An exposed histidine, in a loop just past the end of a helix, was the most distinctive feature of this site. It could offer a ring to stack against and a polar edge to bond with, while its surroundings were largely greasy. The target was UDP-glucose 6-dehydrogenase from Bacillaceae, possibly a single domain of it, and the binder was a nanobody of 115 residues. Both are numbered sequentially along the chains shown.

Target sequence: MKVTVAGAGYVGLVTSACLAELGHEVTCIDIQKEKIDMLQCGRSPIYEPGLEPLLEKNLHNKQLNFTMNPYDAYSKAELIFIAVGIPEQHDGSADLKYIHVVAHTIAHYIEQDVIVCTKSTVPVGTNELIQQIIDSRKPPNLQAEVVANPGFLREGTAIIDFFHEDRIVIGTSDPKMAAFMEHFYQPLQIPIFKTDIRSAEIIKYASNAFLETKINFINEIASICENAGANIEEVANALGLDRRIGPHVLNSNKMKTNSHYEKTYSY
Starting nanobody: QVQLVESGGGLVQAGGSLRLSCAASGFTFSISLMAWYRQAPGKEREWVAAILLDGSGTKYADSVKGRFTISRDNAKNTVYLQMNSLKPEDTAVYYCYVLAGGQYWGQGTQVTVSA

The predicted pose of the binder on its target:
Amino acid sequence: MKVTVAGAGYVGLVTSACLAELGHEVTCIDIQKEKIDMLQCGRSPIYEPGLEPLLEKNLHNKQLNFTMNPYDAYSKAELIFIAVGIPEQHDGSADLKYIHVVAHTIAHYIEQDVIVCTKSTVPVGTNELIQQIIDSRKPPNLQAEVVANPGFLREGTAIIDFFHEDRIVIGTSDPKMAAFMEHFYQPLQIPIFKTDIRSAEIIKYASNAFLETKINFINEIASICENAGANIEEVANALGLDRRIGPHVLNSNKMKTNSHYEKTYSY
Amino acid sequence: QVQLVESGGGLVQAGGSLRLSCAASGFTFSISLMAWYRQAPGKEREWVAAILLDGSGTKYADSVKGRFTISRDNAKNTVYLQMNSLKPEDTAVYYCYVLAGGQYWGQGTQVTVSA
Repeated sequence: MKVTVAGAGYVGLVTSACLAELGHEVTCIDIQKEKIDMLQCGRSPIYEPGLEPLLEKNLHNKQLNFTMNPYDAYSKAELIFIAVGIPEQHDGSADLKYIHVVAHTIAHYIEQDVIVCTKSTVPVGTNELIQQIIDSRKPPNLQAEVVANPGFLREGTAIIDFFHEDRIVIGTSDPKMAAFMEHFYQPLQIPIFKTDIRSAEIIKYASNAFLETKINFINEIASICENAGANIEEVANALGLDRRIGPHVLNSNKMKTNSHYEKTYSY
Repeated sequence: QVQLVESGGGLVQAGGSLRLSCAASGFTFSISLMAWYRQAPGKEREWVAAILLDGSGTKYADSVKGRFTISRDNAKNTVYLQMNSLKPEDTAVYYCYVLAGGQYWGQGTQVTVSA
């Protein structure tokens, strides 16, 4: 399938490399010339275990291409992933500028029916906004349907997570779009959780917030243990035996005895 | 042609240990992703562990964390699964998997853990 990934950040590069390794014809587009120049030489601008060898392999065998040209990226795309960054503004709100630019560009350059998936973590309602932008600007004879497909990849294990994740989340109100995305992801043999767009947006946010809360909690307990002369590893291990809590954060190799638990986030 | 040959399965008592091997050929081993899956009778196949063969990472299913260890020997083009503290619920056919320009599966090796 001809797949385009918009954004050559962390999410975009992992998505591009993994889809190319599955045999898709992948084009990754970014506006930053220096980043695209590095990638075209097979060098990753970011570190992630397993990423650079996959980029280099798939660039060499022409399963993966990097470009700044929106016509080359979007005109023949069958499926588009939006993986651009969502920076926090100074007031703590999400900066959606890159999302708006990508949506307008997709609408301008598509020449056939396309499905548009958001991989980025976006505020509730953002997928509906993307749909409105695209619909207002695309040729009226083309269909461009927006589907929420948030990623749950973690730094340090993202390549493995892509192929061996617990579930794939698909947010759409259209059963035809749900069926298409099930077929697209079927080779991965990962359970697919289908829901509406806004629920998909919240599932992503809630997953990140809950993992962050667990890390902050165990770091607070580690501080108490240090002050009381207690053993954080013993406390964490016993706590994790309670099935209502579970061992996940508590089985990390990064206990506070000489380091904090590493923050876990997914894009 | 990608080929995966599993070995090392067998009968073991609960609390025992077993090491599975997967000999691989037909692809560039050192840059691939390999994994182990298992399937118990009447159940769906489930993922167990994965390894990046460039040495950059591993990941485990929760049900085996702390008991199983996935490893590699790139010189022998072989991936291992060391299974310790085995339980009867670990009884399954264990399949080797590789991602190498597509997804490929071995024929499987039986592991049986008696009470």

The histidine was the target's H164. In the starting model, the binder's framework residues Y37 and W47 packed against it, and Y37 also hydrogen-bonded to it. Nearby, the binder's L33 and L52 covered the target's I160, while K59 formed a salt bridge with D161. The CDR3 loop reached target residues E21, L22, F163 and P187. All structures and outcomes here were computed, not measured: they came from predicted complexes judged at the binding interface.

The first mutant combined G to W at position 57 with K to F at position 59, both in the binder's CDR2. G57 had only grazed the target's I160. K59 had packed on I160 and paired with D161, despite having the like-charged R154 close by. With both replacements in place, the binder appeared to underperform the working design by a large predicted margin. The model could not settle on a reliable bound arrangement, so there were no new contacts to interpret. Phenylalanine cannot form a salt bridge with D161, which may have contributed, but the pair was never separated. The working design stayed as it was.

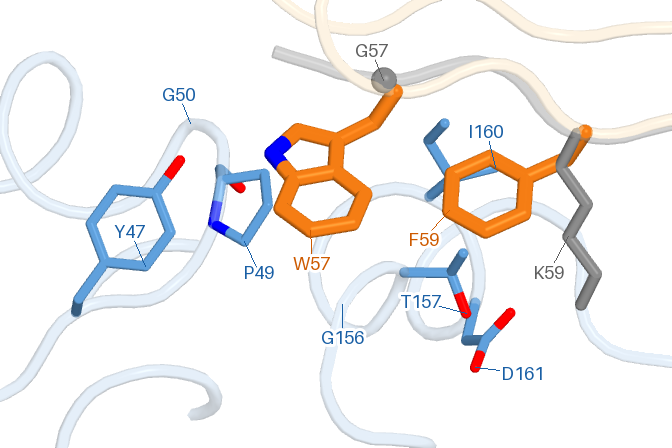
G57W and K59F laid onto the earlier pose, with old side chains in gray, new ones in orange and target residues including P49, I160 and D161 in blue. In every panel, a dashed line is a polar contact in that particular model; some don't hold up in repeat predictions, and the text doesn't count them.

The next mutant changed L to R at position 33 and A to Q at position 35, both in CDR1. L33 had packed on the target's I160, and A35 had lightly touched H164. The flag on this pair was a possible, and large, loss of predicted affinity. Again no dependable pose emerged. Placing a charged arginine where leucine had met isoleucine was probably unfavorable, although the glutamine's share remained unknown. The working design was kept.

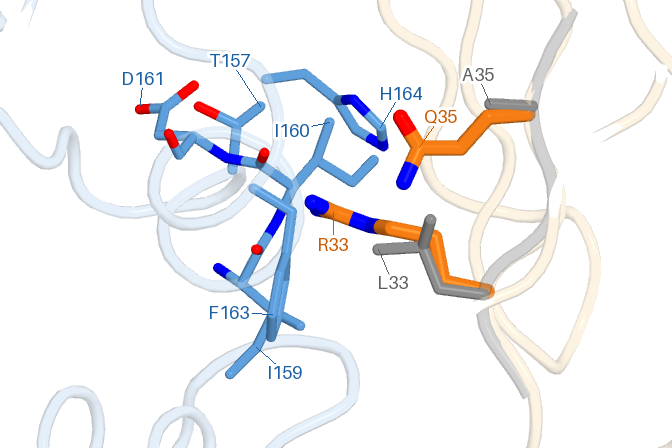
L33R and A35Q laid onto the earlier pose, near target residues I160, F163 and H164.

Another double mutant took K to A at position 59 and L to V at position 99. K59 held the contacts already described, and L99, in CDR3, packed on the target's E21, L22 and F163. Our model estimated that the two replacements together greatly diminished binding, and it gave no trustworthy interface. Alanine removed the charge that had paired with D161, and valine was smaller than leucine. Either loss could have mattered, and the working design did not change.

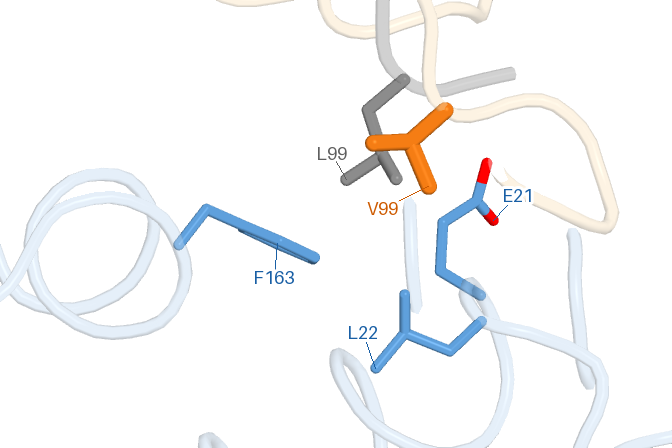
L99V beside target residues E21, L22 and F163.

The S to T replacement at position 32, in CDR1, was examined next. S32 had made no steady contact with the target. Predicted binding was enhanced by it, and the mutant became the working design. T32 hydrogen-bonded to the target's E21 and K57 and packed on L54. The binder's F29 now packed on N61, and the backbone of S30 bonded to K57, while I31 lost its contacts with P53 and K57. Threonine's extra methyl probably helped it cover L54 while its hydroxyl stayed available for polar neighbors.

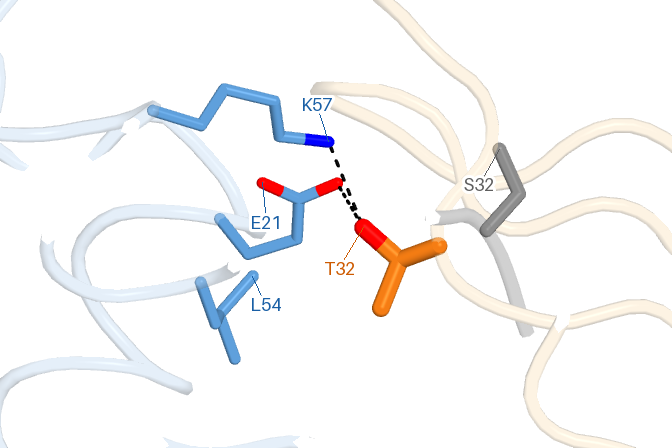
S32T beside target residues E21, L54 and K57.

On that background, A to F at position 35 was paired with G to A at position 57. A35 had only brushed the target's H164, and G57 had only brushed I160. The sequence containing both replacements was predicted to bind the target far more loosely, with no clear binding mode. Phenylalanine's much greater bulk at position 35 was a plausible cause, but the pair did not isolate it. The working design still carried A35 and G57.

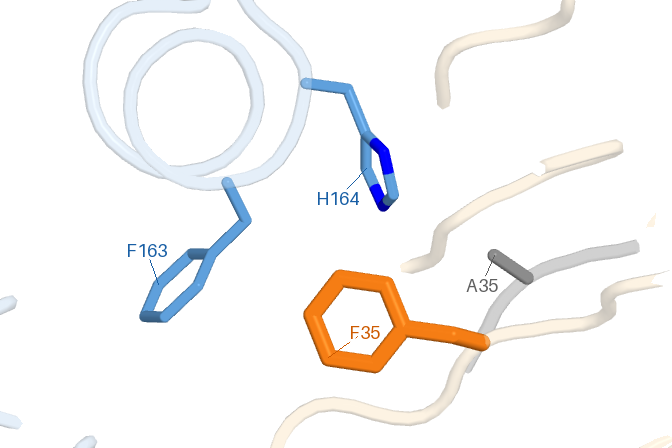
A35F beside target residues F163 and H164.

The G to L replacement at position 101 followed, in CDR3. G101 had used its backbone to hydrogen-bond to the target's E21. The predicted affinity of this mutant, set against the working design, came out far behind, and the bound pose was lost. Leucine added a bulky side chain where glycine had none, which may have crowded the close backbone contact. G101 was retained.

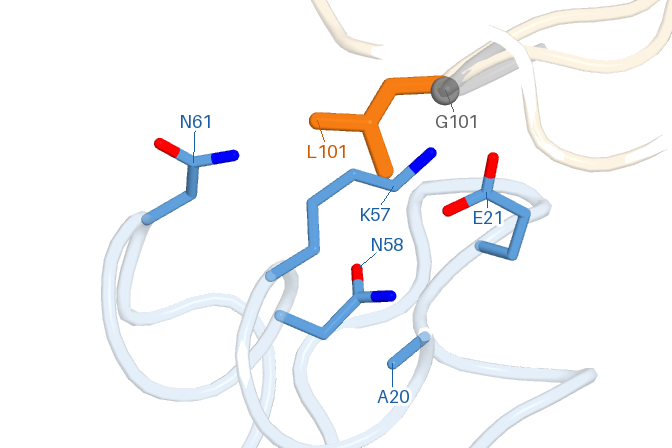
G101L laid onto the earlier pose, near target residues E21, K57 and N61.

A further mutant kept that G to L replacement at position 101 and added F to Y at position 29. F29, in CDR1, had packed on the target's E21, K57 and N61. With both in place, the binder appeared to underperform the working design, again by a large predicted margin and without a reliable pose. Since G101L alone had fared just as badly, this said little about tyrosine at position 29. Neither replacement was kept.

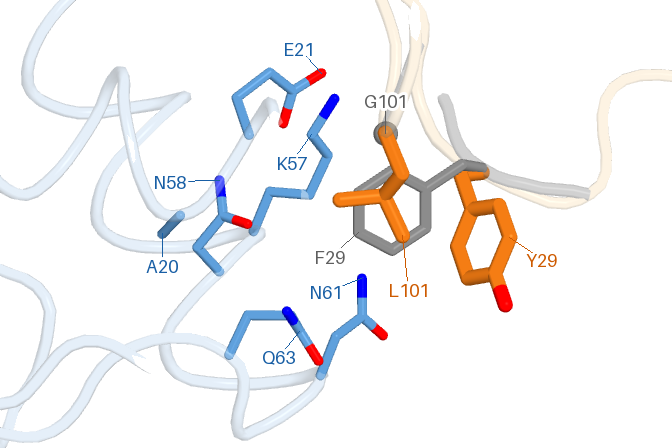
F29Y and G101L laid onto the earlier pose, near target residues E21, K57 and N61.

The next mutant carried G to V at position 57 alone. G57 had barely reached the target's I160. The flag here was a likely no-op for predicted affinity, and the working design was not updated. V57 packed on P49, T157 and I160, but the neighboring S56 lost its packing on P49 and its hydrogen bond to the backbone of G50. The new greasy contact seems to have roughly paid for the polar one it displaced.

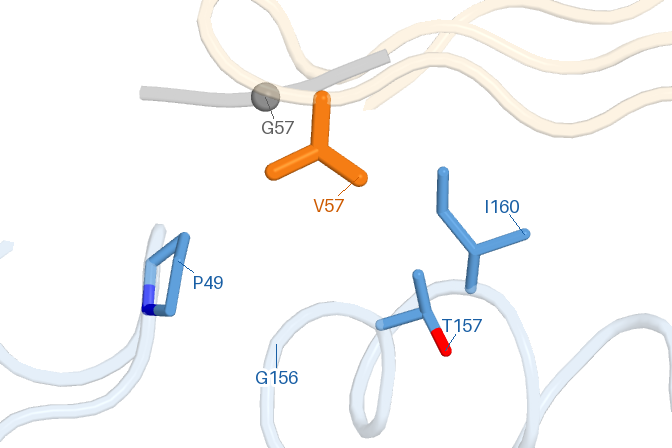
G57V beside target residues P49, T157 and I160.

At position 56, S was replaced by D. S56 had packed on the target's P49, and its side chain had bonded to the backbone of G50. Our model estimated that the replacement diminished binding. D56 made no steady contact, and the binder's D62 packing on H248 did not make up for it. The likely reason was that both serine contacts vanished with nothing nearby to replace them. S56 stayed.

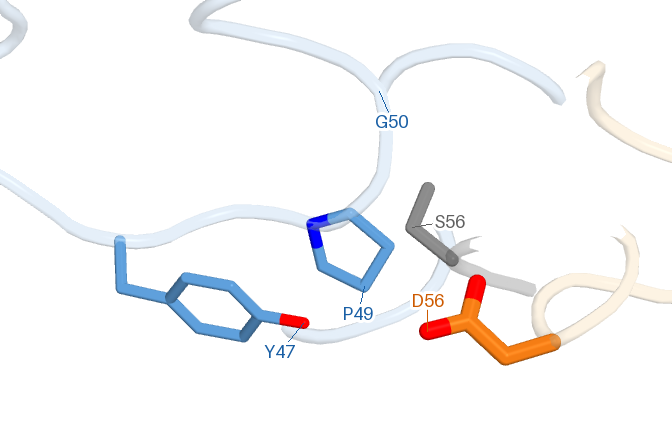
S56D beside target residues Y47, P49 and G50.

The F to D replacement at position 29 was examined next. F29 had packed on the target's E21, K57 and N61. Predicted binding was enhanced by it, and D29 entered the working design. Yet D29 only skimmed K57 and N61, while D62 gained packing on H248. The contacts did not fully explain the gain, though attraction between the aspartate and the positively charged K57 may have helped.

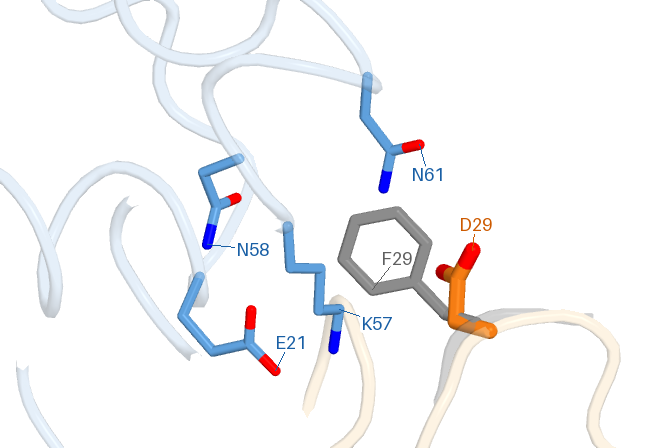
F29D beside target residues E21, K57 and N61.

The following mutant joined G to S at position 55 with S to D at position 56. G55 had no steady target contact, while S56 held P49 and the backbone of G50. The sequence containing both was predicted to bind the target more loosely. S55 just grazed P49, D56 touched nothing steadily, and K59 lost its packing on T157. The result was consistent with the earlier aspartate at position 56, although serine at position 55 was not tested separately. The working design was unchanged.

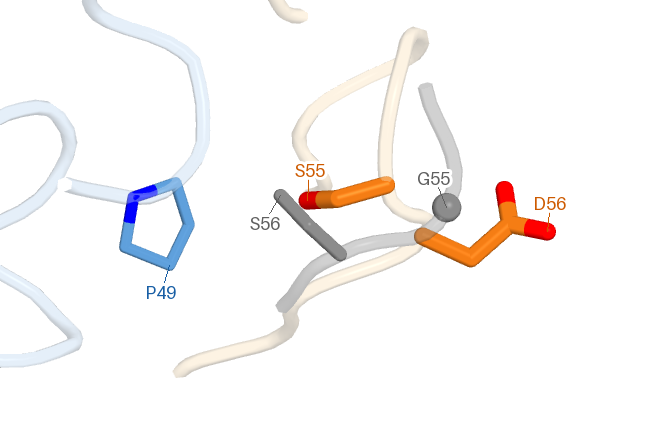
G55S and S56D near target residue P49, with the old binder laid onto the new pose.

Next came T to N at position 32 together with G to V at position 57. T32 had bonded to the target's E21 and K57 and packed on L54; G57 had grazed I160. The predicted affinity of this mutant came out ahead of the working design, and both replacements were carried forward. N32 kept L54 and K57 but dropped E21. V57 packed on P49, S56 again lost its contacts, and the binder's L33 gained packing on F163. Additional greasy contact may have outweighed the lost polar ones, but the credit could not be divided.

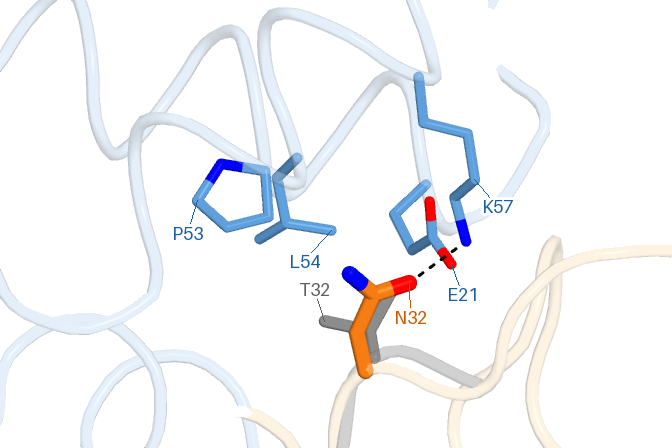
T32N beside target residues E21, L54 and K57.

At position 52, in CDR2, L was replaced by M. L52 had packed on the target's P49, I159 and I160. With methionine in place, the binder appeared to underperform the working design in the prediction. M52 kept both isoleucines but exchanged P49 for G50, so poorer cover of the proline was a possible reason. L52 remained.

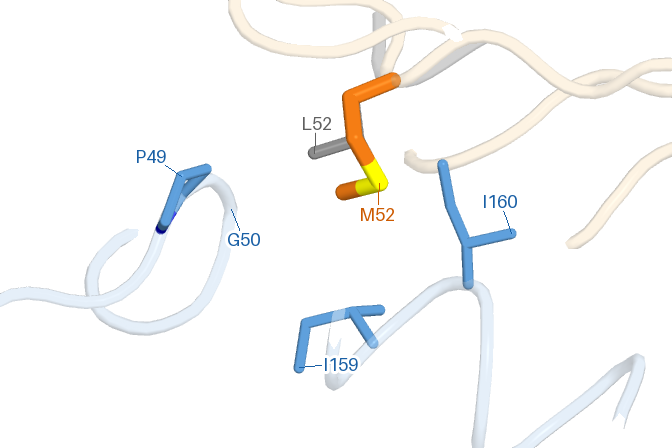
L52M beside target residues P49, G50, I159 and I160.

The S to D replacement at position 30, in CDR1, came next. S30 had bonded to the target's K57 through its backbone. The flag was for a probable no-op in predicted affinity, and S30 was kept. D30 made the same backbone bond, which probably explains why the side chain mattered so little.

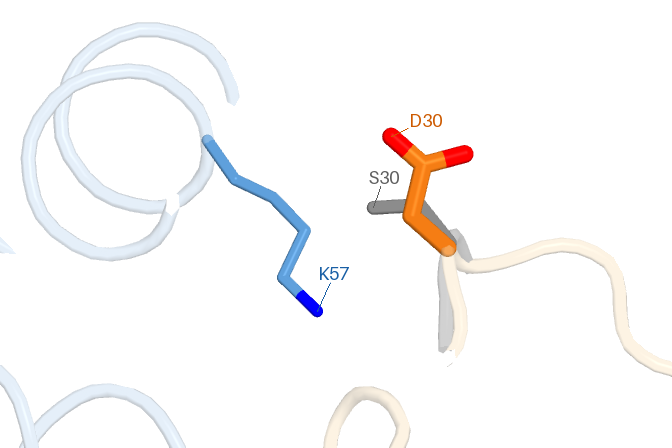
S30D beside target residue K57.

Position 52 was then changed from L to Y. L52 still packed on the target's P49, I159 and I160. Our model estimated that this replacement greatly diminished binding. Y52 nevertheless kept all three packing contacts, added G50, and hydrogen-bonded to the backbone of P49, I159 and I160. The contacts therefore did not explain the drop; tyrosine's extra size may have carried a cost that they did not show. L52 was retained.

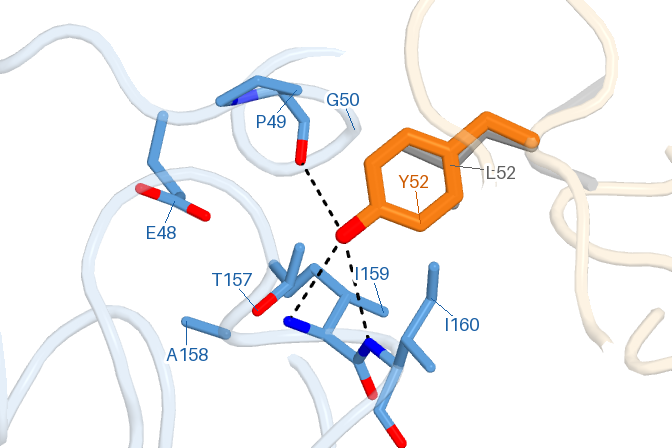
L52Y beside target residues P49, G50, I159 and I160.

The best design overall was therefore the mutant that brought in N32 and V57, on top of the earlier D29. It was predicted to be far better than the starting nanobody, with a confidently modelled interface.

Final nanobody: QVQLVESGGGLVQAGGSLRLSCAASGFTDSINLMAWYRQAPGKEREWVAAILLDGSVTKYADSVKGRFTISRDNAKNTVYLQMNSLKPEDTAVYYCYVLAGGQYWGQGTQVTVSA

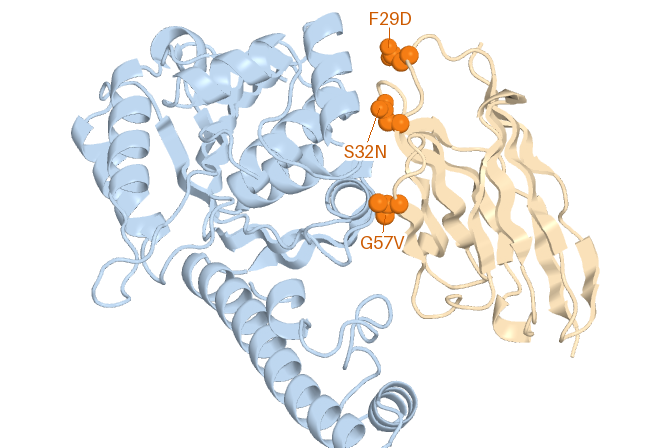
The whole final complex, with the target in pale blue, the binder in pale orange and the side chains that differ from the start as orange spheres.

The predictions favored a binder that met this target with a greasy center and polar edges. At position 52, leucine suited P49, I159 and I160 better than methionine or tyrosine. Position 101 favored glycine, whose backbone met E21. Position 32 favored a modest polar side chain that could reach K57 and L54: threonine improved on serine, while asparagine was tested only alongside V57. Aspartate at position 29 improved on phenylalanine, and position 30 tolerated serine or aspartate because its backbone made the contact. Valine at position 57 was acceptable alone and part of a better pair. Aspartate at position 56 was best avoided.

Other lessons were less certain. Keeping K59 for D161, L99 for E21 and F163, L33 for the greasy patch and a small A35 near H164 all looked prudent, but their replacements were tried only in pairs. Y37 and W47 against H164, D62 with H248, and Q103 with L22 and P187 persisted in the final model without being tested. They were sensible contacts to preserve, not proven requirements.